Interviewer: What surface does the binder cover on this Ubiquitin Mut7-C domain-containing protein from a Deltaproteobacteria bacterium?

Designer: A largely hydrophobic helical stretch near the target's C-terminus, with neighbouring strands and loops. All structures and binding outcomes here are computer predictions, not laboratory measurements.

Interviewer: The target sequence is: MGENKAPLRLILGGKLTTYHPDAKRGAVEVDLETPTRVDSLLKGLGIPVKEARVLMLNHKKAFLNSIVRPGDRLGIFPPELAFNLYVALELAHNDEECAGES

The starting minibinder, 91 residues long, is: SESIFEKLYRMNGGSYEKMAKFLIKSLESNIKEIESFEEMKDLKKLFLKMKNLFEKLIEAVKKGEVKSKKDFKSVMKKHAPDIIKWFKSDN

Predicted starting complex, target first:
Amino acid sequence: MGENKAPLRLILGGKLTTYHPDAKRGAVEVDLETPTRVDSLLKGLGIPVKEARVLMLNHKKAFLNSIVRPGDRLGIFPPELAFNLYVALELAHNDEECAGES
Amino acid sequence: SESIFEKLYRMNGGSYEKMAKFLIKSLESNIKEIESFEEMKDLKKLFLKMKNLFEKLIEAVKKGEVKSKKDFKSVMKKHAPDIIKWFKSDN
């Protein structure tokens, strides 16, 4: 038996708990064989990309093109749960620091 | 196009105090949803810092110190510069 595999630990916030039968009870374990993009994982779970507004991978902010590996911890949160994060992001934007030199 | 900040301000009757109170209640709900997940400990810490920030914002609004989005940002920079740092990323 392959009990030495480190599964992905997945947290689904808010309405996203409807996409996994055990998600309301806590973190759920998802088998991963290989490193996988977040957007590919969402597709496999049936989660529309537009509903996955905040991604947290191993305590850090993550993106749709981030790679998830066996043993990782991934949190996925919908727009209504991410709402305050978006407000904080807009307020944190400093035009002076992001003058757009590119 | 209307930013999320401007939309929230309008939805709260043009009141920064009501907007901040709404955001605090939303944060309390978010914290309850994630507080049992040890994997989300850092996100919980961020939400708690944001709640404290919005409590400071309410105090500033009541003192007449917040009359614009720029004032709102100034309170954030003063009381929670680490929240700003958390959102700075190279994406």

That is our baseline. What does F22W+E39Q+L46F+F47Y do to it?

Designer: It is predicted to be harmful. The swaps enlarge side chains in helices 2 and 3 and neutralize a loop charge. Neither the start nor this design docks reliably, so contacts offer no explanation.

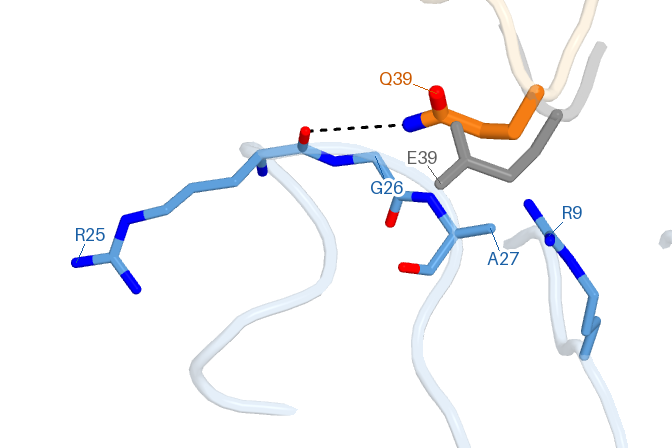
E39Q near target R25 and G26, with the old side chain gray, the new orange and target residues blue, as in every close-up. Here and below, any dashes link polar atoms that lie close in one sampled model; the text goes by what most predictions agree on, which may be fewer bonds.

Interviewer: And L23I+N30Q+D42T+F87Y?

Designer: This too is predicted to be harmful. The swaps span helices 2 to 4, and the binder's placement remains too uncertain to say why.

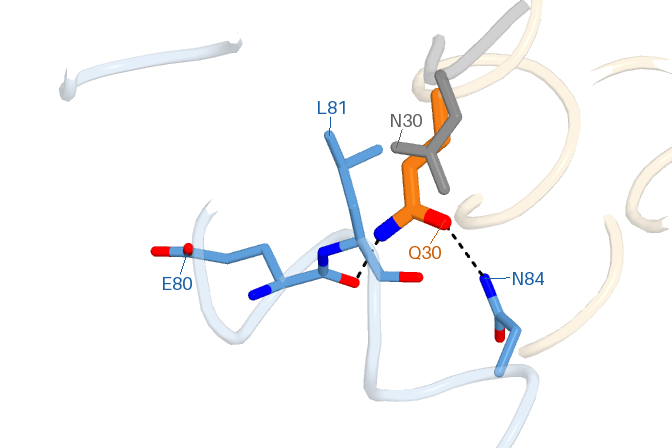
N30Q with target E80, L81 and N84.

Interviewer: What about A80R, in helix 4?

Designer: That is predicted to be helpful, and becomes the baseline. The binder now docks confidently. Arginine rests against target L91, hydrogen-bonds to its backbone and forms a salt bridge with target D95. Its reach and charged tip probably supply an anchor that alanine cannot.

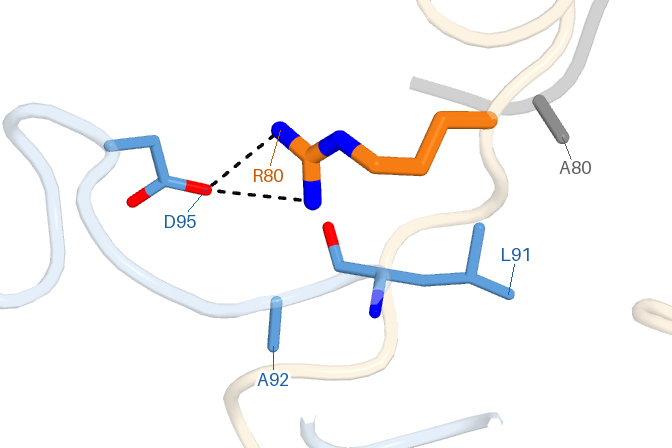
A80R with target L91, A92 and D95.

Interviewer: How does M50L+F87A fare?

Designer: It is predicted to be very harmful. In the baseline, M50 in helix 3 lies against target V87, A88 and L91, and F87 in helix 4 covers target A88 and L89. Reliable docking disappears, plausibly through lost hydrophobic packing, though either swap could be responsible.

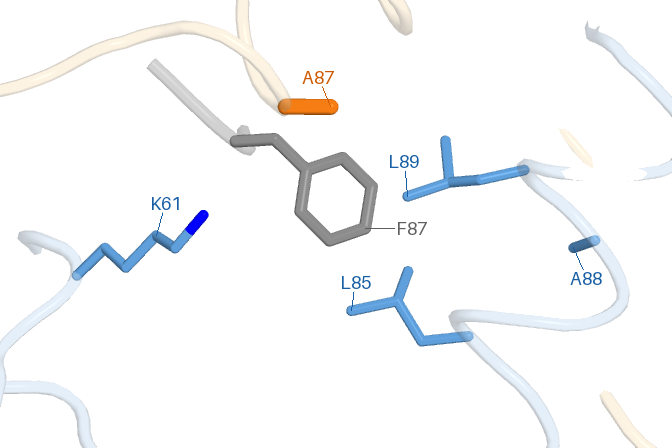
F87A with target L85, A88 and L89.

Interviewer: And I4L+F5L, in helix 1?

Designer: The pair is predicted to be helpful, so both carry forward. Position 4 moves from target F83 and E90 onto Y86 and V87, while position 5 gives up target V87 and L91 but stays against E90. Both backbones now hydrogen-bond to target E90, as does binder S3, suggesting a better seated helix end.

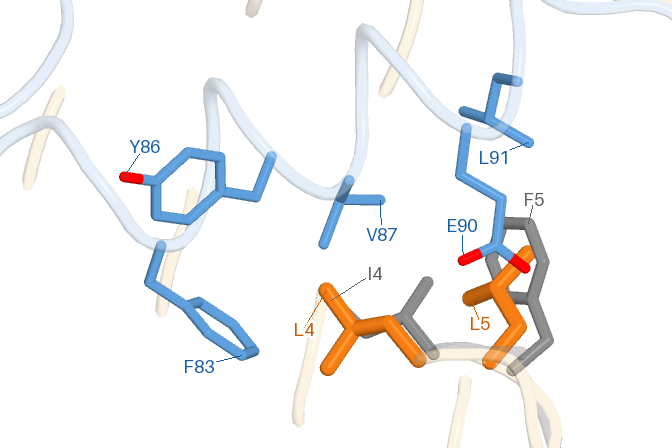
I4L+F5L with target F83, Y86, V87, E90 and L91.

Interviewer: What happens with L5K+N30S+I83A+F87D?

Designer: The combination is predicted to be severely harmful, leaving no dependable docking. Baseline L5 touches target E90, N30 in helix 2 hydrogen-bonds to target N84 and the E80 backbone, and I83 in helix 4 meets target L91. F87 now sits among target M56, H59, A88, L89 and A92. A charge in that mostly nonpolar site is probably costly, but it is only one suspect.

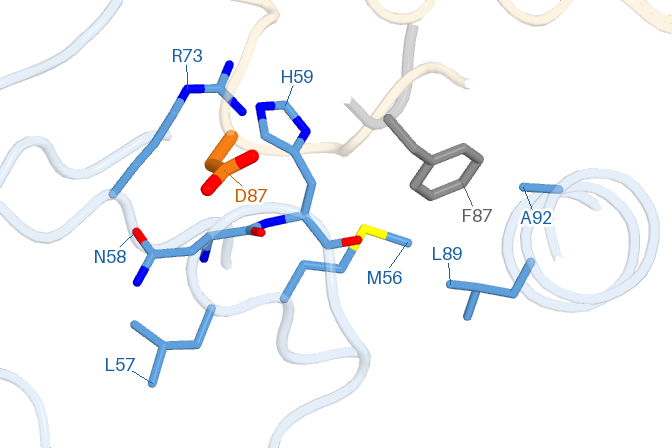
F87D with target M56, H59, L89 and A92.

Interviewer: What about F87L alone?

Designer: It is predicted to be harmful. Of the ring's partners, leucine keeps only target A92. Being hydrophobic is apparently not enough here without breadth.

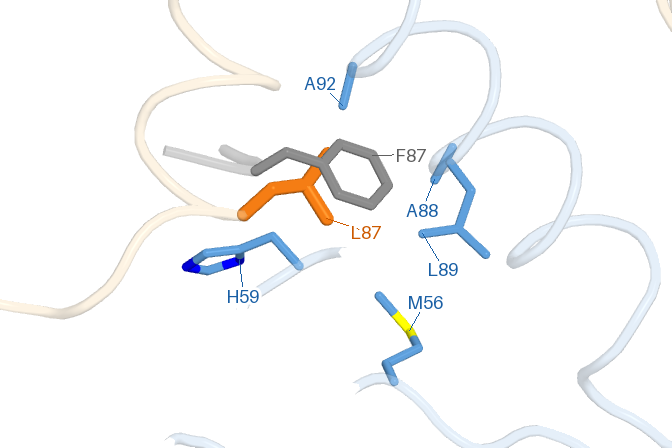
F87L with target M56, H59, A88, L89 and A92.

Interviewer: And F37V+F87M?

Designer: That is also predicted to be harmful. In the loop after helix 2, valine loses phenylalanine's contact with target G14. Methionine reaches target M56, L89 and A92 and makes a backbone hydrogen bond with H59, but misses A88. Either loss could matter.

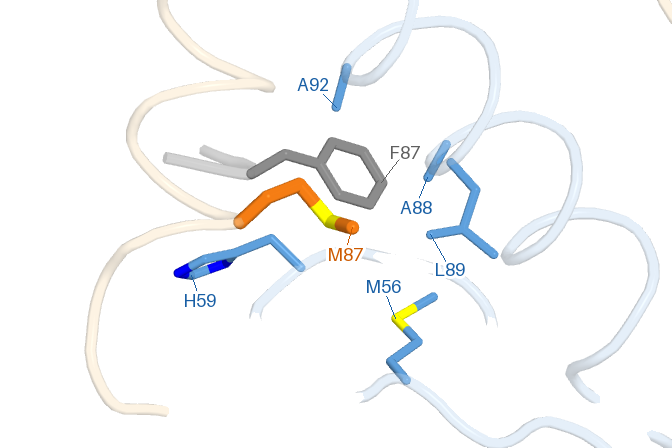
F87M with target M56, H59, A88, L89 and A92.

Interviewer: How about L5M+M50F?

Designer: Together they are predicted to be very harmful. M5 shifts from target E90 to V87 and L91, while F50 retains only target A88. Binder S3 and L4 also lose their hydrogen bonds to target E90. The rigid ring may fit poorly, or M5 may displace helix 1.

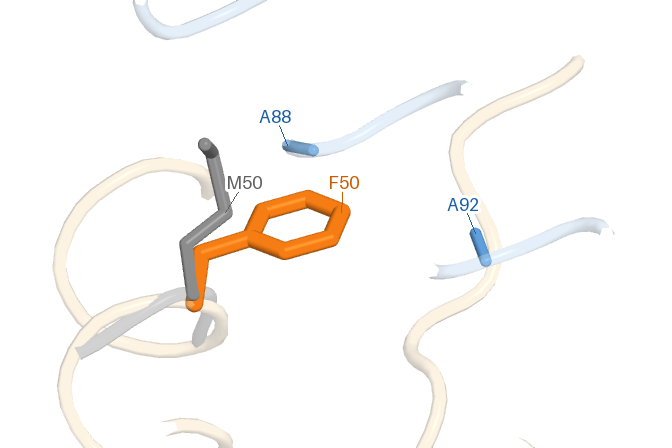
M50F with target A88 and A92.

Interviewer: What does F47L do, in helix 3?

Designer: The swap is predicted to be harmful. Phenylalanine lies against target N84 and L85, whereas leucine only grazes N84, probably too short to fill the space.

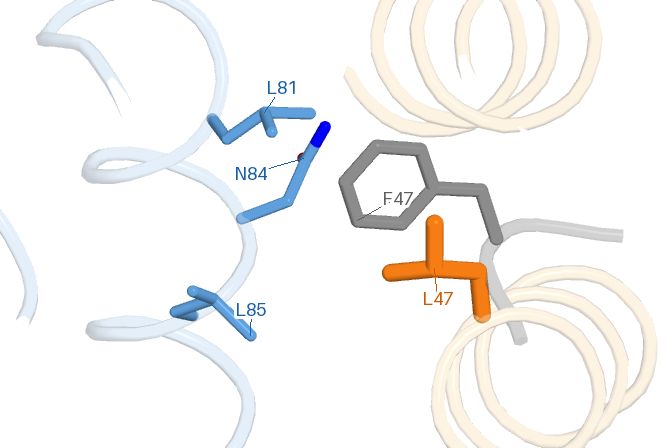
F47L with target L81, N84 and L85.

Interviewer: And L8T+E39A+I84V+N91Q?

Designer: This set is predicted to be helpful, and all four join the baseline. Loop residue 39 stops leaning on target T17 and K24, keeps G26, and forms a backbone-to-backbone hydrogen bond with K24. In helix 1, T8 mostly releases target F83, which binder L4 picks up. V84 in helix 4 still meets target A92, and terminal Q91 loses a faint contact with target R73. The new bond may contribute, but no swap can be credited alone.

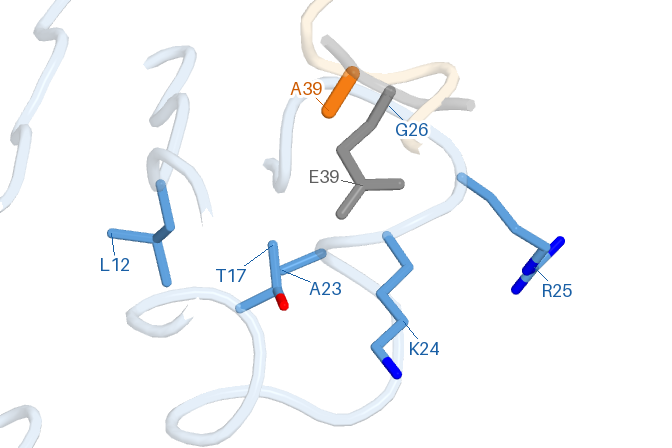
E39A with target T17, K24, R25 and G26.

Interviewer: What about F47L+R80S?

Designer: It is predicted to be harmful. Leucine again loses target L85 and only brushes N84. Serine cannot keep arginine's hydrogen bond to the target L91 backbone, so both sites seem to lose reach.

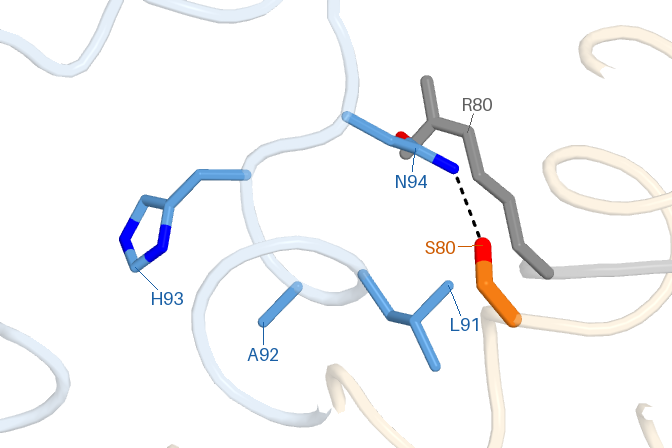
R80S with target L91, A92, H93 and N94.

Interviewer: And R80A by itself?

Designer: Returning to alanine is predicted to be harmful. The bond to target L91 goes, and binder F87 slips off target H59. Baseline R80 no longer shows the salt bridge to target D95, so the backbone hydrogen bond appears valuable in itself.

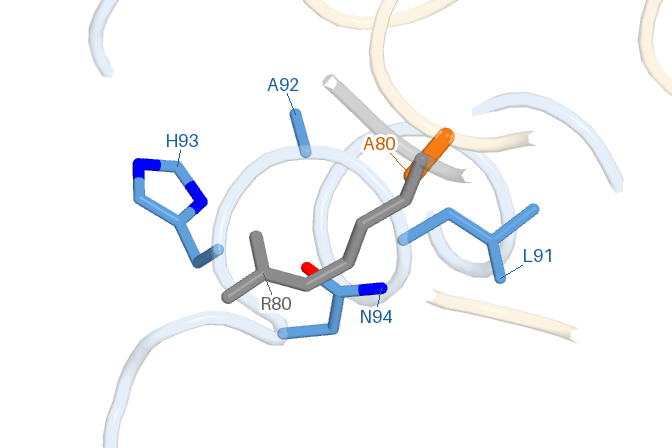
R80A with target L91, A92, H93 and N94.

Interviewer: How does L5R+E38R+M50L+D90S turn out?

Designer: It is predicted to be severely harmful, with no trustworthy docking. Loop residues E38 and D90 only skim the target, at K24 and R25 and at H59 respectively. Disturbing L5 on target E90, or M50 on target V87, A88 and L91, seems the likelier cause.

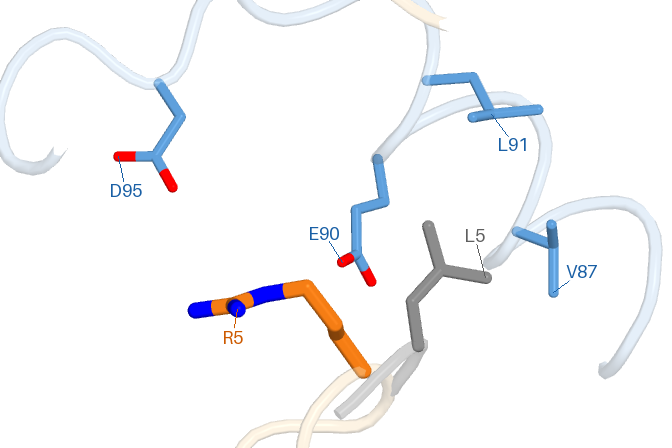
L5R with target V87, E90, L91 and D95.

Interviewer: And L4S+M40A+K73P+I83L?

Designer: These are predicted to be very harmful. S4 keeps the backbone bond to target E90 but abandons F83, Y86 and V87. Loop residue 40 loses target G13 and F77, and position 83 loses target L91. P73 gains contact with target N94 and D95, though proline may distort helix 4. The widespread loss of packing probably outweighs that gain.

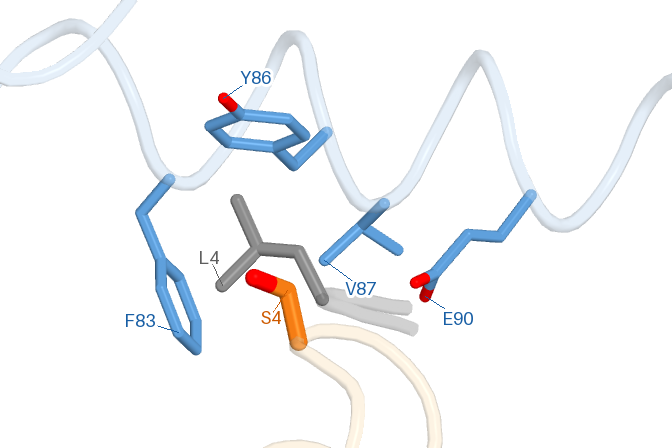
L4S with target F83, Y86, V87 and E90.

Interviewer: What about S3E+F22W?

Designer: The pair is predicted to be harmful. Near the N-terminus, E3 bonds to target E90 through the backbone, replacing serine's hydrogen bond and bringing like charges together. W22 in helix 2 still meets target F83, but binder S26 loses that contact. Repulsion or crowding could explain it, despite some new contacts elsewhere.

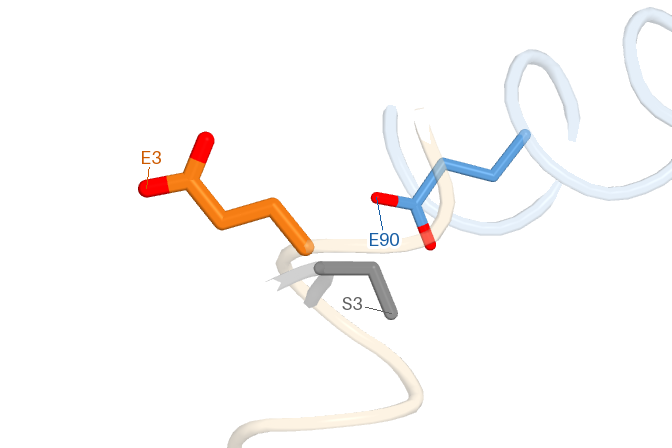
S3E with target E90.

Interviewer: And M11E, in helix 1?

Designer: That is predicted to be harmless, though no improvement, so the baseline stays. Neither side chain consistently touches the target, which probably explains the tolerance.

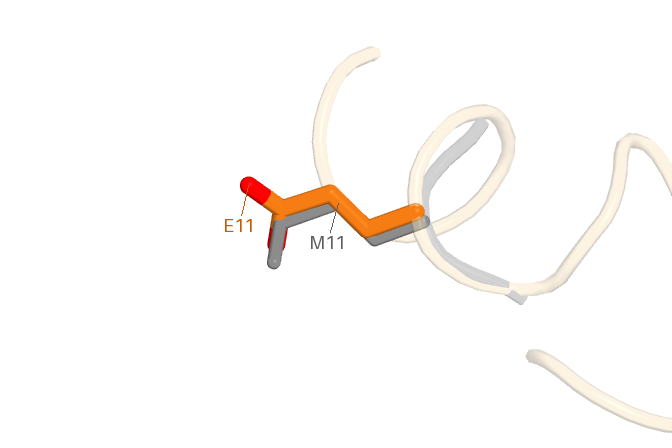
M11E, with no target residue close enough to draw.

Interviewer: What does L4F+E33A+K70R+F87L do?

Designer: It is predicted to be harmful. F4 keeps target F83, Y86 and E90 but loses V87, and L87 only brushes target H59, A88 and A92. A33 in helix 2 removes a negative charge near target E80, while position 70 in helix 4 has no stable contact either way. Any electrostatic relief seems outweighed by poorer packing.

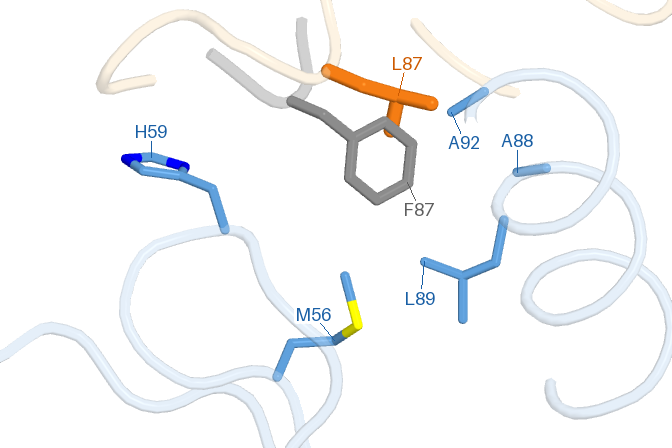
F87L with target M56, H59, A88, L89 and A92.

Interviewer: Which design is best overall?

Designer: The baseline carrying I4L+F5L+L8T+E39A+A80R+I84V+N91Q, predicted to bind far better than the start.

Its sequence is: SESLLEKTYRMNGGSYEKMAKFLIKSLESNIKEIESFEAMKDLKKLFLKMKNLFEKLIEAVKKGEVKSKKDFKSVMKKHRPDIVKWFKSDQ

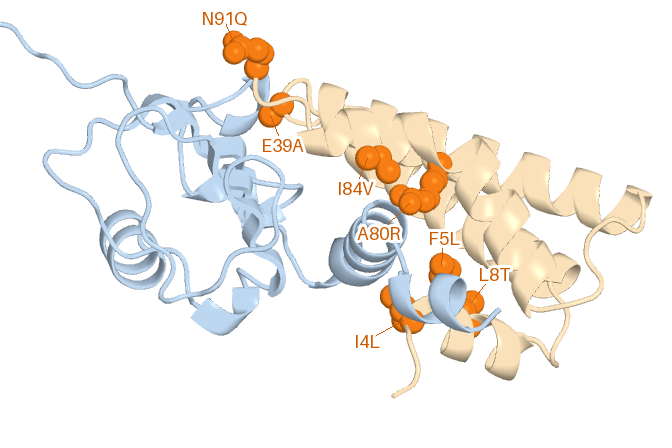
The final complex, with the target pale blue, the binder pale orange and side chains that differ from the start as orange spheres.

Interviewer: So what does this target want from a binder?

Designer: The predictions favor close hydrophobic packing along its helix, with hydrogen bonds around the edges. Single swaps give the clearest evidence: a broad aromatic ring at binder 87 among target M56, H59, A88, L89 and A92, another at 47 against target N84 and L85, and a long arginine at 80 reaching the target L91 backbone.

Combined swaps suggest keeping flexible M50 over target V87, A88 and L91, leucines at 4 and 5 with S3 beside target E90, and small A39 by the target K24 backbone. Binder N30, M40 and I83 also contact the target, though none is changed alone.

The predictions argue against shrinking side chains at 47, 80 and 87 and, less certainly, against replacing M50, adding charge to the hydrophobic patch or placing an acid beside target E90.